The starting design is an antibody Fv modelled against a bacterial DNA-binding transcriptional regulator of the ArsR family.

Target sequence: MKSSLDAIFSALSDPTRRAILGRLAHGKATVAELADPFELSQPAISKHLKVLEQAGLIRSGREATSRPRELEPDALKKISDWIGDYRRFWDQSFDRLDGYLSKVQGYEDDKSGD

Starting design: VH: QVQLQESGPGLVKPSETLSLTCTVSGFSVSDDVLHWVRQAPGKGLEWLGVIFKAALTLYNTPFTSRLTISVDTSKNQFSLKLSSVTAADTAVYYCARSNKDTLDHWGQGTLVTVSS VL: EIVLTQSPDFQSVTPKEKVTITCRASQSVKKLLHWYQQKPDQSPKLLIKHASQLVSGIPSRFSGSGSGTDFTLTINSLEAEDAATYYCQQIFLYPVTFGQGTKLEIK

Here is the predicted structure of the unmutated complex.
């Protein structure tokens, strides 16, 4: 039951798993419902879903004889929060660069005036 | 019976905020996957964004800084706010619900005109 | 983002003829492609899901085929009520995108 950032990023390193996760953002799906549209066998889909579930990115439900999978928003929030911390860092760095470039550009305008 | 109905002002001035509400019946907005799609006059369909179970929102890239999708559970409504509008935002706005991975329940659409 | 290009943009057609509309994706979307019909002043209506699965209640004259990047919507023996604009939609990767549309008019 460990939903670490390392497990999440490892699970999302595969483009097929990222696409499956994107599909689940539209609504839940069983293995059978995913297999044909993704052009994968049911065992192959089940393997991808197991990796996503172990990373805490999806959860299983129960509907009669099926186990549909559904997106787990809390895990995605962890990614969003982590990226947000980095984005604030880069925004502060770009703000300082913007200030410098504006100052240099103003000086060049003064210089080019006849 | 799942039904969706858009409502809001038909005219918005440039630079102001476009605000629309979709009233849903037959299901709770907090249990569903809900989208906004728009269509400029004479043009094609453009996906704006989705809210997943009143929690996670995803927005189309050009709109990430201007668009907010939110939910009012007590009124069983979800809303769209689009800030800093221009004439390019004139369109019919649709709300829709996902059925698994298709949009098979749509509102009737509401025309919003951005004009001085 | 994945761009969907439909062909043709417009076609004027005679009833009972076969009509073919194509949709080309800028990269593979597998079979995660849907087709919608939109009549004037109406909301879009789902016709076909996952490239080829006809939705319940849609007439059997509609069919879809393809996977990957090339998809086809076929109307076998066109009827007057089929005059509409048709859109393909991909849901393989965010953001969700639509084709530009194909308008069919009846002669």
């Amino acid at each position: 039951m460990k939903s670490s950032l390392d497990a999440i990023f490892s699970a999302l390193s595969d483009p097929t798993r990222r696409a499956i996760l994107g599909r689940l953002a539209h609504g839940k799906a069983t293995v059978a419902e995913l297999a044909d549209p993704f052009e994968l066998s049911q065992p192959a889909i089940s393997k991808h879903l197991k990796v996503l579930e172990q990373a805490g990115l999806i959860r299983s439900g129960r509907e009669a004889t099926s186990r549909p999978r559904e997106l787990e928003p809390d895990a995605l929030k962890k990614i969003s929060d982590w990226i947000g911390d980095y984005r604030r860092f880069w925004d502060q760095s770009f703000d300082r660069l913007d200030g410098y470039l504006s100052k240099v550009q103003g000086y060049e305008d003064d210089k080019s005036g006849d | 019976q799942v039904q969706l109905q858009e409502s809001g002002p038909g005219l918005v001035k440039p630079s102001e905020t476009l605000s629309l509400t979709c009233t849903v019946s037959g299901f709770s907005v907090s249990d569903d996957v809900l989208h906004w799609v728009r269509q400029a006059p004479g043009k094609g369909l453009e996906w704006l964004g989705v809210i997943f179970k009143a929690a996670l929102t995803l927005y189309n890239t050009p709109f990430t800084s201007r668009l907010t999708i939110s939910v009012d559970t007590s009124k069983n409504q979800f809303s769209l706010k689009l800030s800093s509008v221009t004439a390019a935002d004139t369109a019919v706005y649709y709300c829709a619900r996902s059925n698994k991975d298709t949009l098979d329940h749509w509102g009737q659409g509401t025309l919003v005109t951005v004009s001085s | 983002e994945i761009v969907l290009t439909q062909s043709p943009d417009f076609q004027s057609v005679t009833p009972k003829e076969k009509v073919t509309i194509t949709c080309r994706a800028s990269q593979s979307v597998k079979k995660l492609l849907h087709w919608y019909q939109q009549k004037p002043d109406q909301s879009p209506k789902l016709l076909i899901k996952h490239a080829s699965q006809l939705v319940s209640g849609i007439p059997s004259r509609f069919s879809g085929s393809g996977s990957g990047t090339d998809f086809t919507l076929t109307i076998n023996s066109l009827e007057a009520e089929d005059a509409a604009t048709y859109y393909c939609q991909q849901i393989f990767l965010y953001p969700v995108t639509f084709g530009q549309g194909t308008k069919l008019e009846i002669k």

Each chain is numbered sequentially, and binder residues carry a VH or VL prefix. Target H26 sits between the two antibody chains, touched by VH V33, VH S98, VL I91 and VL Y94. CDR-H3 forms salt bridges with target R23 and E33, CDR-H2 lies against target L71, P73 and L76, and CDR-L1 covers target D36 to E39. All structures and binding effects here are computed estimates that only experiments could confirm.

Does VH K100Y improve complementarity with the target?

No, predicted binding worsens sharply. This CDR-H3 lysine forms a salt bridge with target E33 and a backbone hydrogen bond with target G27. With tyrosine, no reliable binding pose emerges, plausibly because a bulky neutral ring cannot replace the charge pair.

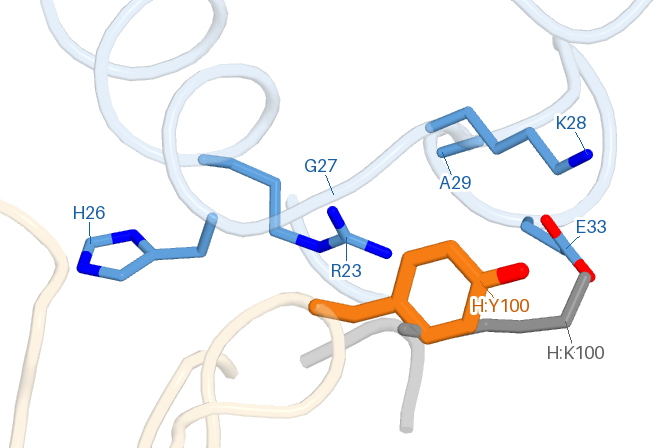
VH K100Y near target G27 and E33, with the old side chain gray, the new one orange and target residues blue. In every panel, a dashed line is a polar contact in that particular model; only those that persist from model to model count as bonds in the text.

Can you tell me whether VH V33E damages the interface?

Yes, binding is expected to suffer badly. The CDR-H1 valine rests against target H26, whereas the glutamate variant cannot be placed with confidence. Burying a charge in this close-packed spot is probably costly.

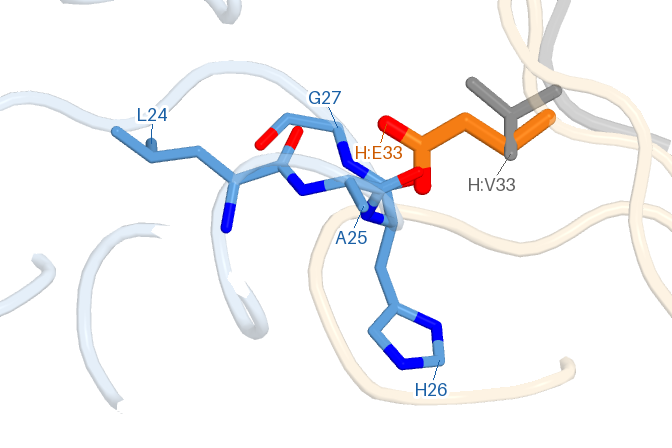
VH V33E laid onto the earlier design's pose, beside target A25 and H26.

Is VH A55R worth synthesizing if my goal is tighter predicted binding?

Yes, it is predicted to bind better. The CDR-H2 alanine has no consistent contact, while arginine reaches target P73 and forms a salt bridge with target D74. Its length and charge appear to extend the interface, and this variant becomes the running best.

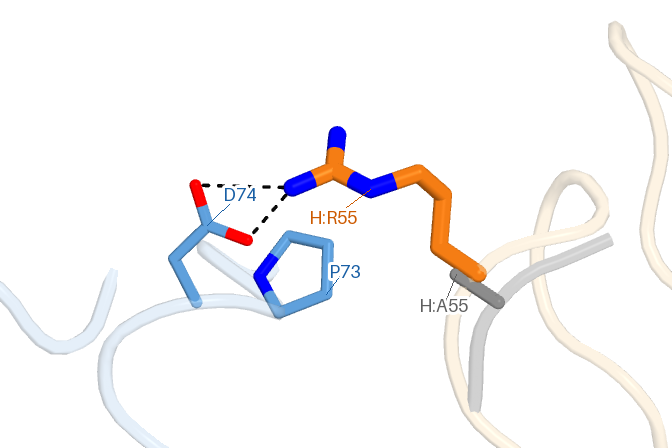
VH A55R with target P73 and D74.

I'm deciding whether to order VH F52I. Is it expected to bind better or worse than the running best?

Better; predicted binding improves, and the mutation is carried forward with VH A55R. In CDR-H2, phenylalanine touches target A25, E70, L71 and P73, of which isoleucine keeps only A25 and L71. However, VH D101 now meets target H26, and VL Y94 recovers its starting contacts with target G22 and A25. The smaller hydrophobic side chain may let neighbouring loops settle closer.

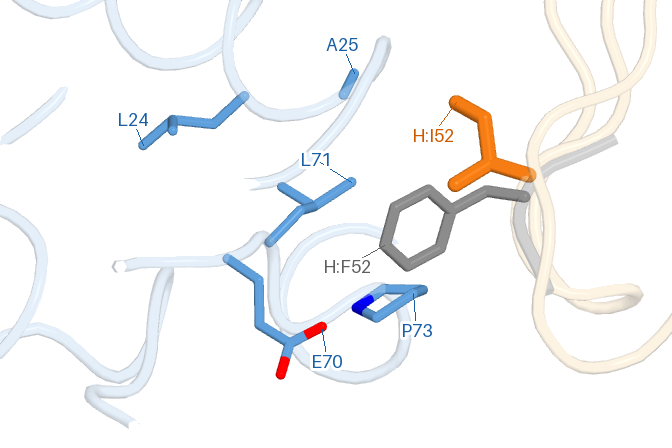
VH F52I with target A25, E70, L71 and P73.

Could you say whether VL Y94H is a favourable change?

It is predicted to be neutral, so the running best stands. The CDR-L3 tyrosine lies against target G22, A25 and H26 and hydrogen bonds to the last. Histidine holds no stable contact, and the VH K100 bond to target G27 and the VH D101 contact with target H26 also disappear. The contacts do not explain why these losses cost so little.

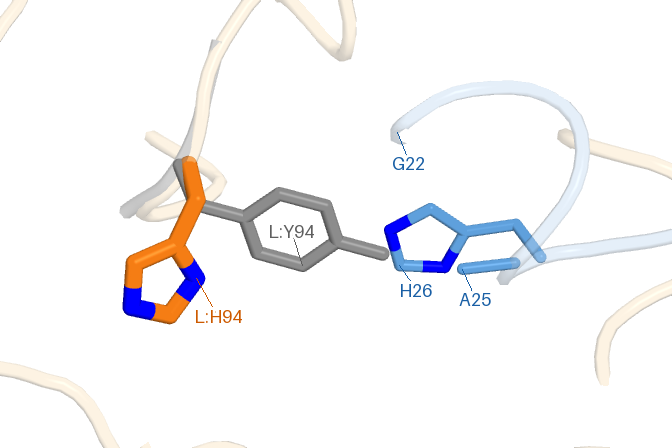
VL Y94H with target G22, A25 and H26.

Does VL K30G improve the fit against the target?

No, modelled binding is far worse. The CDR-L1 lysine leans on target F38, while glycine only grazes target P37 and E39. Losing the side chain removes packing against the aromatic ring and may also loosen the loop.

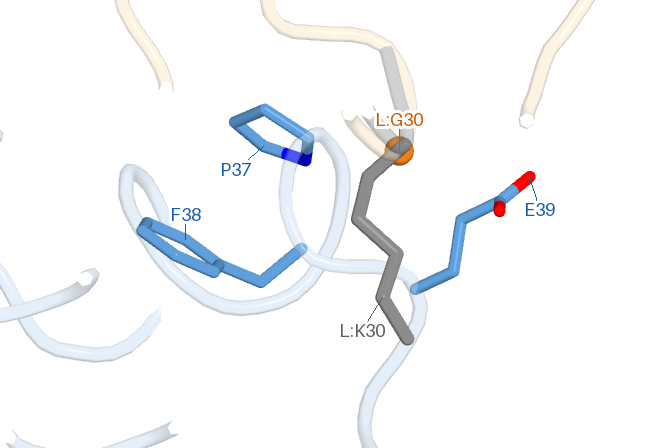
VL K30G with target P37, F38 and E39.

Would VH T57R harm the interface?

No, binding is expected to hold, though without a gain the mutation is not kept. Neither residue makes lasting target contact from this CDR-H2 position, which may explain the tolerance. VH R55 loses its contact with target P73 at no evident cost.

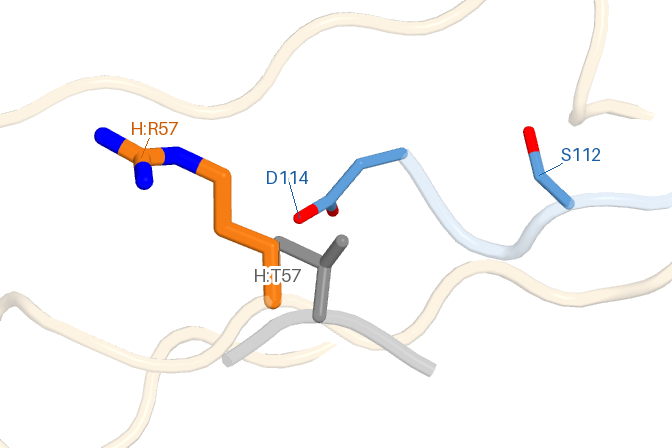
VH T57R with target S112 and D114.

Is VH D101W worth making for tighter predicted binding?

No, it is expected to bind much worse. The CDR-H3 aspartate touches target R23 and H26 and forms a salt bridge with that arginine. Tryptophan leaves no dependable pose, perhaps through both lost charge and added bulk.

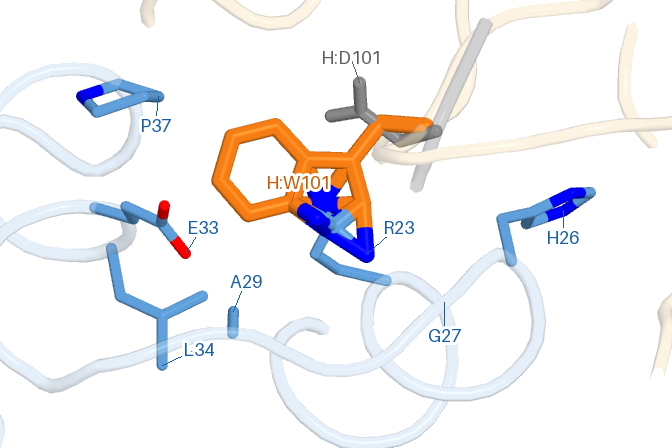
VH D101W with target R23, H26 and E33.

If I order VL V96L, is it expected to bind better or worse than the running best?

Worse; predicted binding drops. The CDR-L3 valine only brushes target H26, and leucine makes fuller contact, but VH R55 loses its packing against target P73. That loss is tolerated with VH T57R, so crowding around target H26 may be the better explanation.

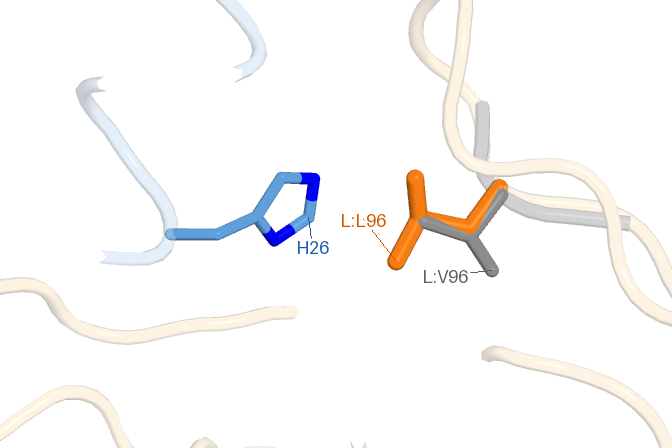
VL V96L beside target H26.

Sorry to bother you, but is VH D101I favourable for binding?

No, it is predicted to be strongly unfavourable. Isoleucine cannot make the aspartate's salt bridge with target R23, and the complex has no convincing pose. Since hydrophobic replacements of two different sizes both fare badly, the missing charge is the likely common cause.

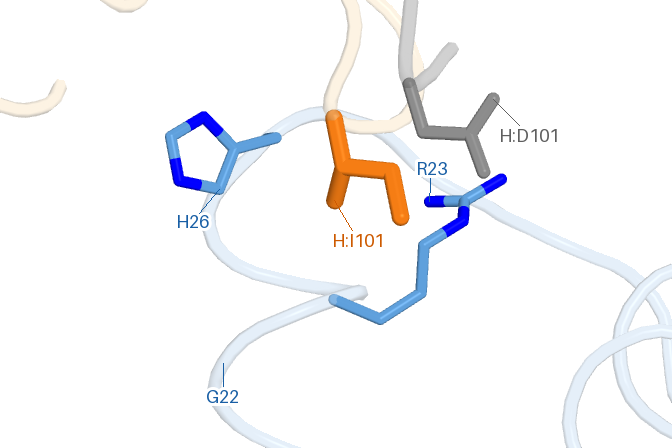
VH D101I with target G22, R23 and H26.

Does VL K31R make the interface more complementary?

No, computed binding is about the same, and lysine stays. Both residues form a salt bridge with target D36, make a backbone hydrogen bond with target P37, and touch target P37 and E39. Either long, positive side chain seems to serve this CDR-L1 position.

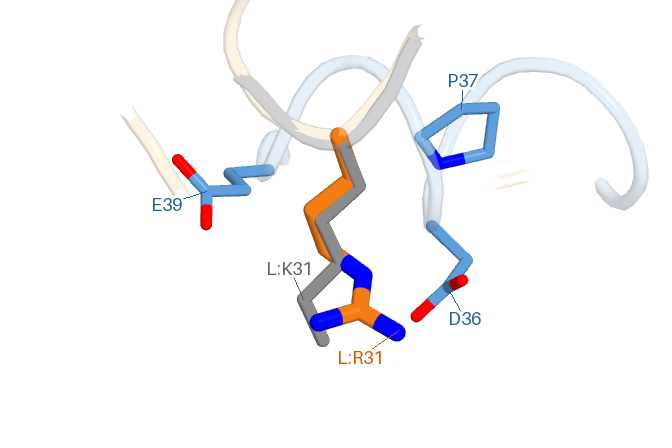
VL K31R with target D36, P37 and E39.

Can you tell me whether VL H50L weakens the interface?

No, modelled binding holds level, and the running best is unchanged. In CDR-L2, leucine sits against target P37 as histidine does. Elsewhere, VH V33 gains contact with target A25, VH K53 with target P73, and the VH K100 backbone with target R23, while VH D101 loses target H26. These shifts bring no clear predicted benefit.

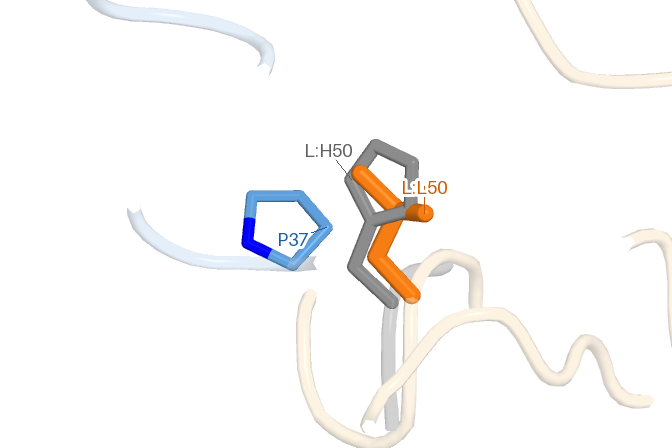
VL H50L beside target P37.

Is VL H50F worth synthesizing for stronger predicted binding?

No, it is expected to bind worse. Phenylalanine keeps the contact with target P37 and also reaches target R23, as does VL L32, while VH V33 gains target A25. VH D101 loses its packing against target R23 and H26. The tolerated leucine variant also loses the latter, so disturbance around target R23 is the likelier cause.

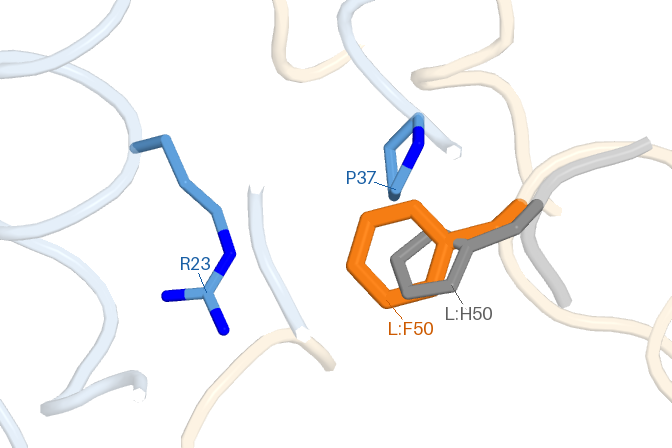
VL H50F with target R23 and P37.

I'm considering VL K30R. Is it expected to bind better or worse than the running best?

Neither; predicted binding is about the same, and it is not carried forward. Arginine preserves the packing against target F38 and adds hydrogen bonds to target T16 and the F38 backbone. Alongside the glycine result, this suggests that a long side chain against the ring matters more than extra polar contacts.

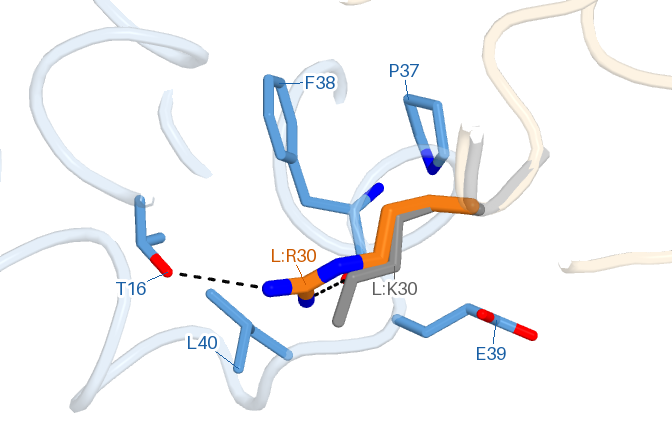
VL K30R with target T16 and F38.

Could you say whether VL F92Y favours binding?

It is neutral in the prediction, so phenylalanine remains. Either ring at this CDR-L3 position contacts target A19 and F38, and the added hydroxyl gains no target partner.

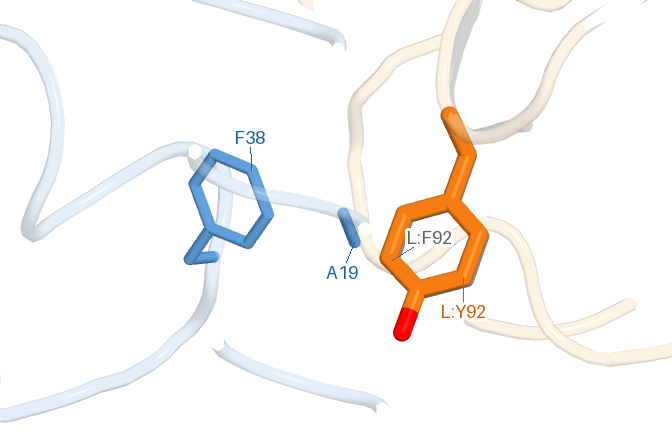
VL F92Y with target A19 and F38.

Does VL Y94M improve complementarity at the interface?

Yes, predicted binding improves, making this the running best. Methionine still touches target H26 but gives up the tyrosine's hydrogen bond and its contacts with target G22 and A25. VH D101 also loses contact with target H26. A flexible nonpolar side chain may fit more comfortably here, although the contacts alone do not explain the gain.

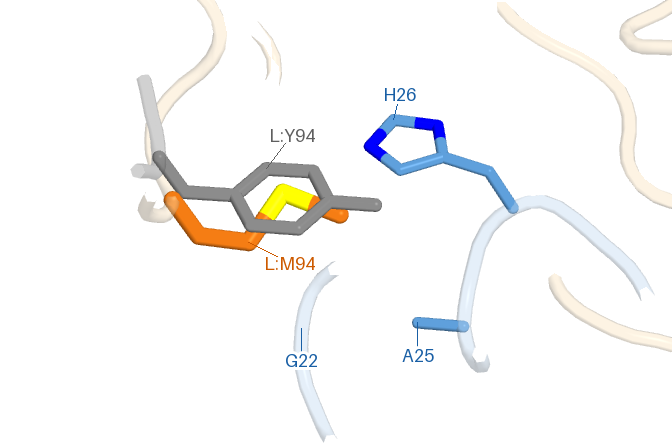
VL Y94M with target G22, A25 and H26.

The overall best design combines VH A55R, VH F52I and VL Y94M. It is predicted to bind far better than the start, with moderate confidence in the modelled interface.

Final design: VH: QVQLQESGPGLVKPSETLSLTCTVSGFSVSDDVLHWVRQAPGKGLEWLGVIIKARLTLYNTPFTSRLTISVDTSKNQFSLKLSSVTAADTAVYYCARSNKDTLDHWGQGTLVTVSS VL: EIVLTQSPDFQSVTPKEKVTITCRASQSVKKLLHWYQQKPDQSPKLLIKHASQLVSGIPSRFSGSGSGTDFTLTINSLEAEDAATYYCQQIFLMPVTFGQGTKLEIK

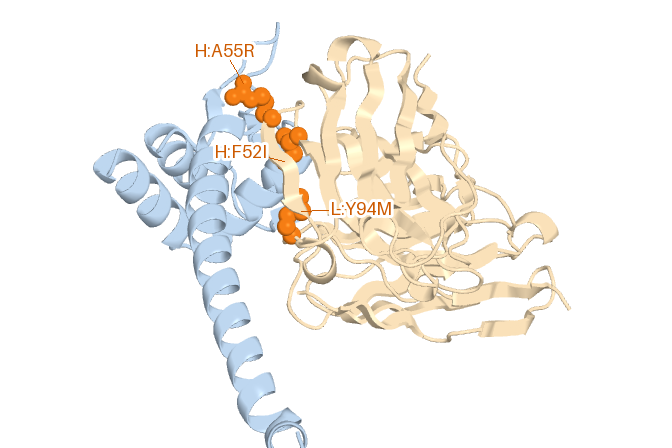
The final complex, with the target pale blue, the binder pale orange and side chains that differ from the start as orange spheres.

What does this target want from a binder?

The predictions favour matched charges around a largely nonpolar centre. VH D101 pairs with target R23, while VH K100, VH R55 and lysine or arginine at VL 31 meet target E33, D74 and D36, respectively. Target H26 is well served by VH V33 and VL M94, with valine preferred to leucine at VL 96. Isoleucine at VH 52 suits target A25 and L71, and target F38 takes a long side chain at VL 30 and either tested aromatic ring at VL 92.

They disfavour hydrophobic or aromatic replacements for the CDR-H3 charges, an acid at VH 33, glycine at VL 30 and phenylalanine at VL 50. Extra contacts alone are a poor guide, since the favoured residues at VH 52 and VL 94 touch less of the target than those they replace.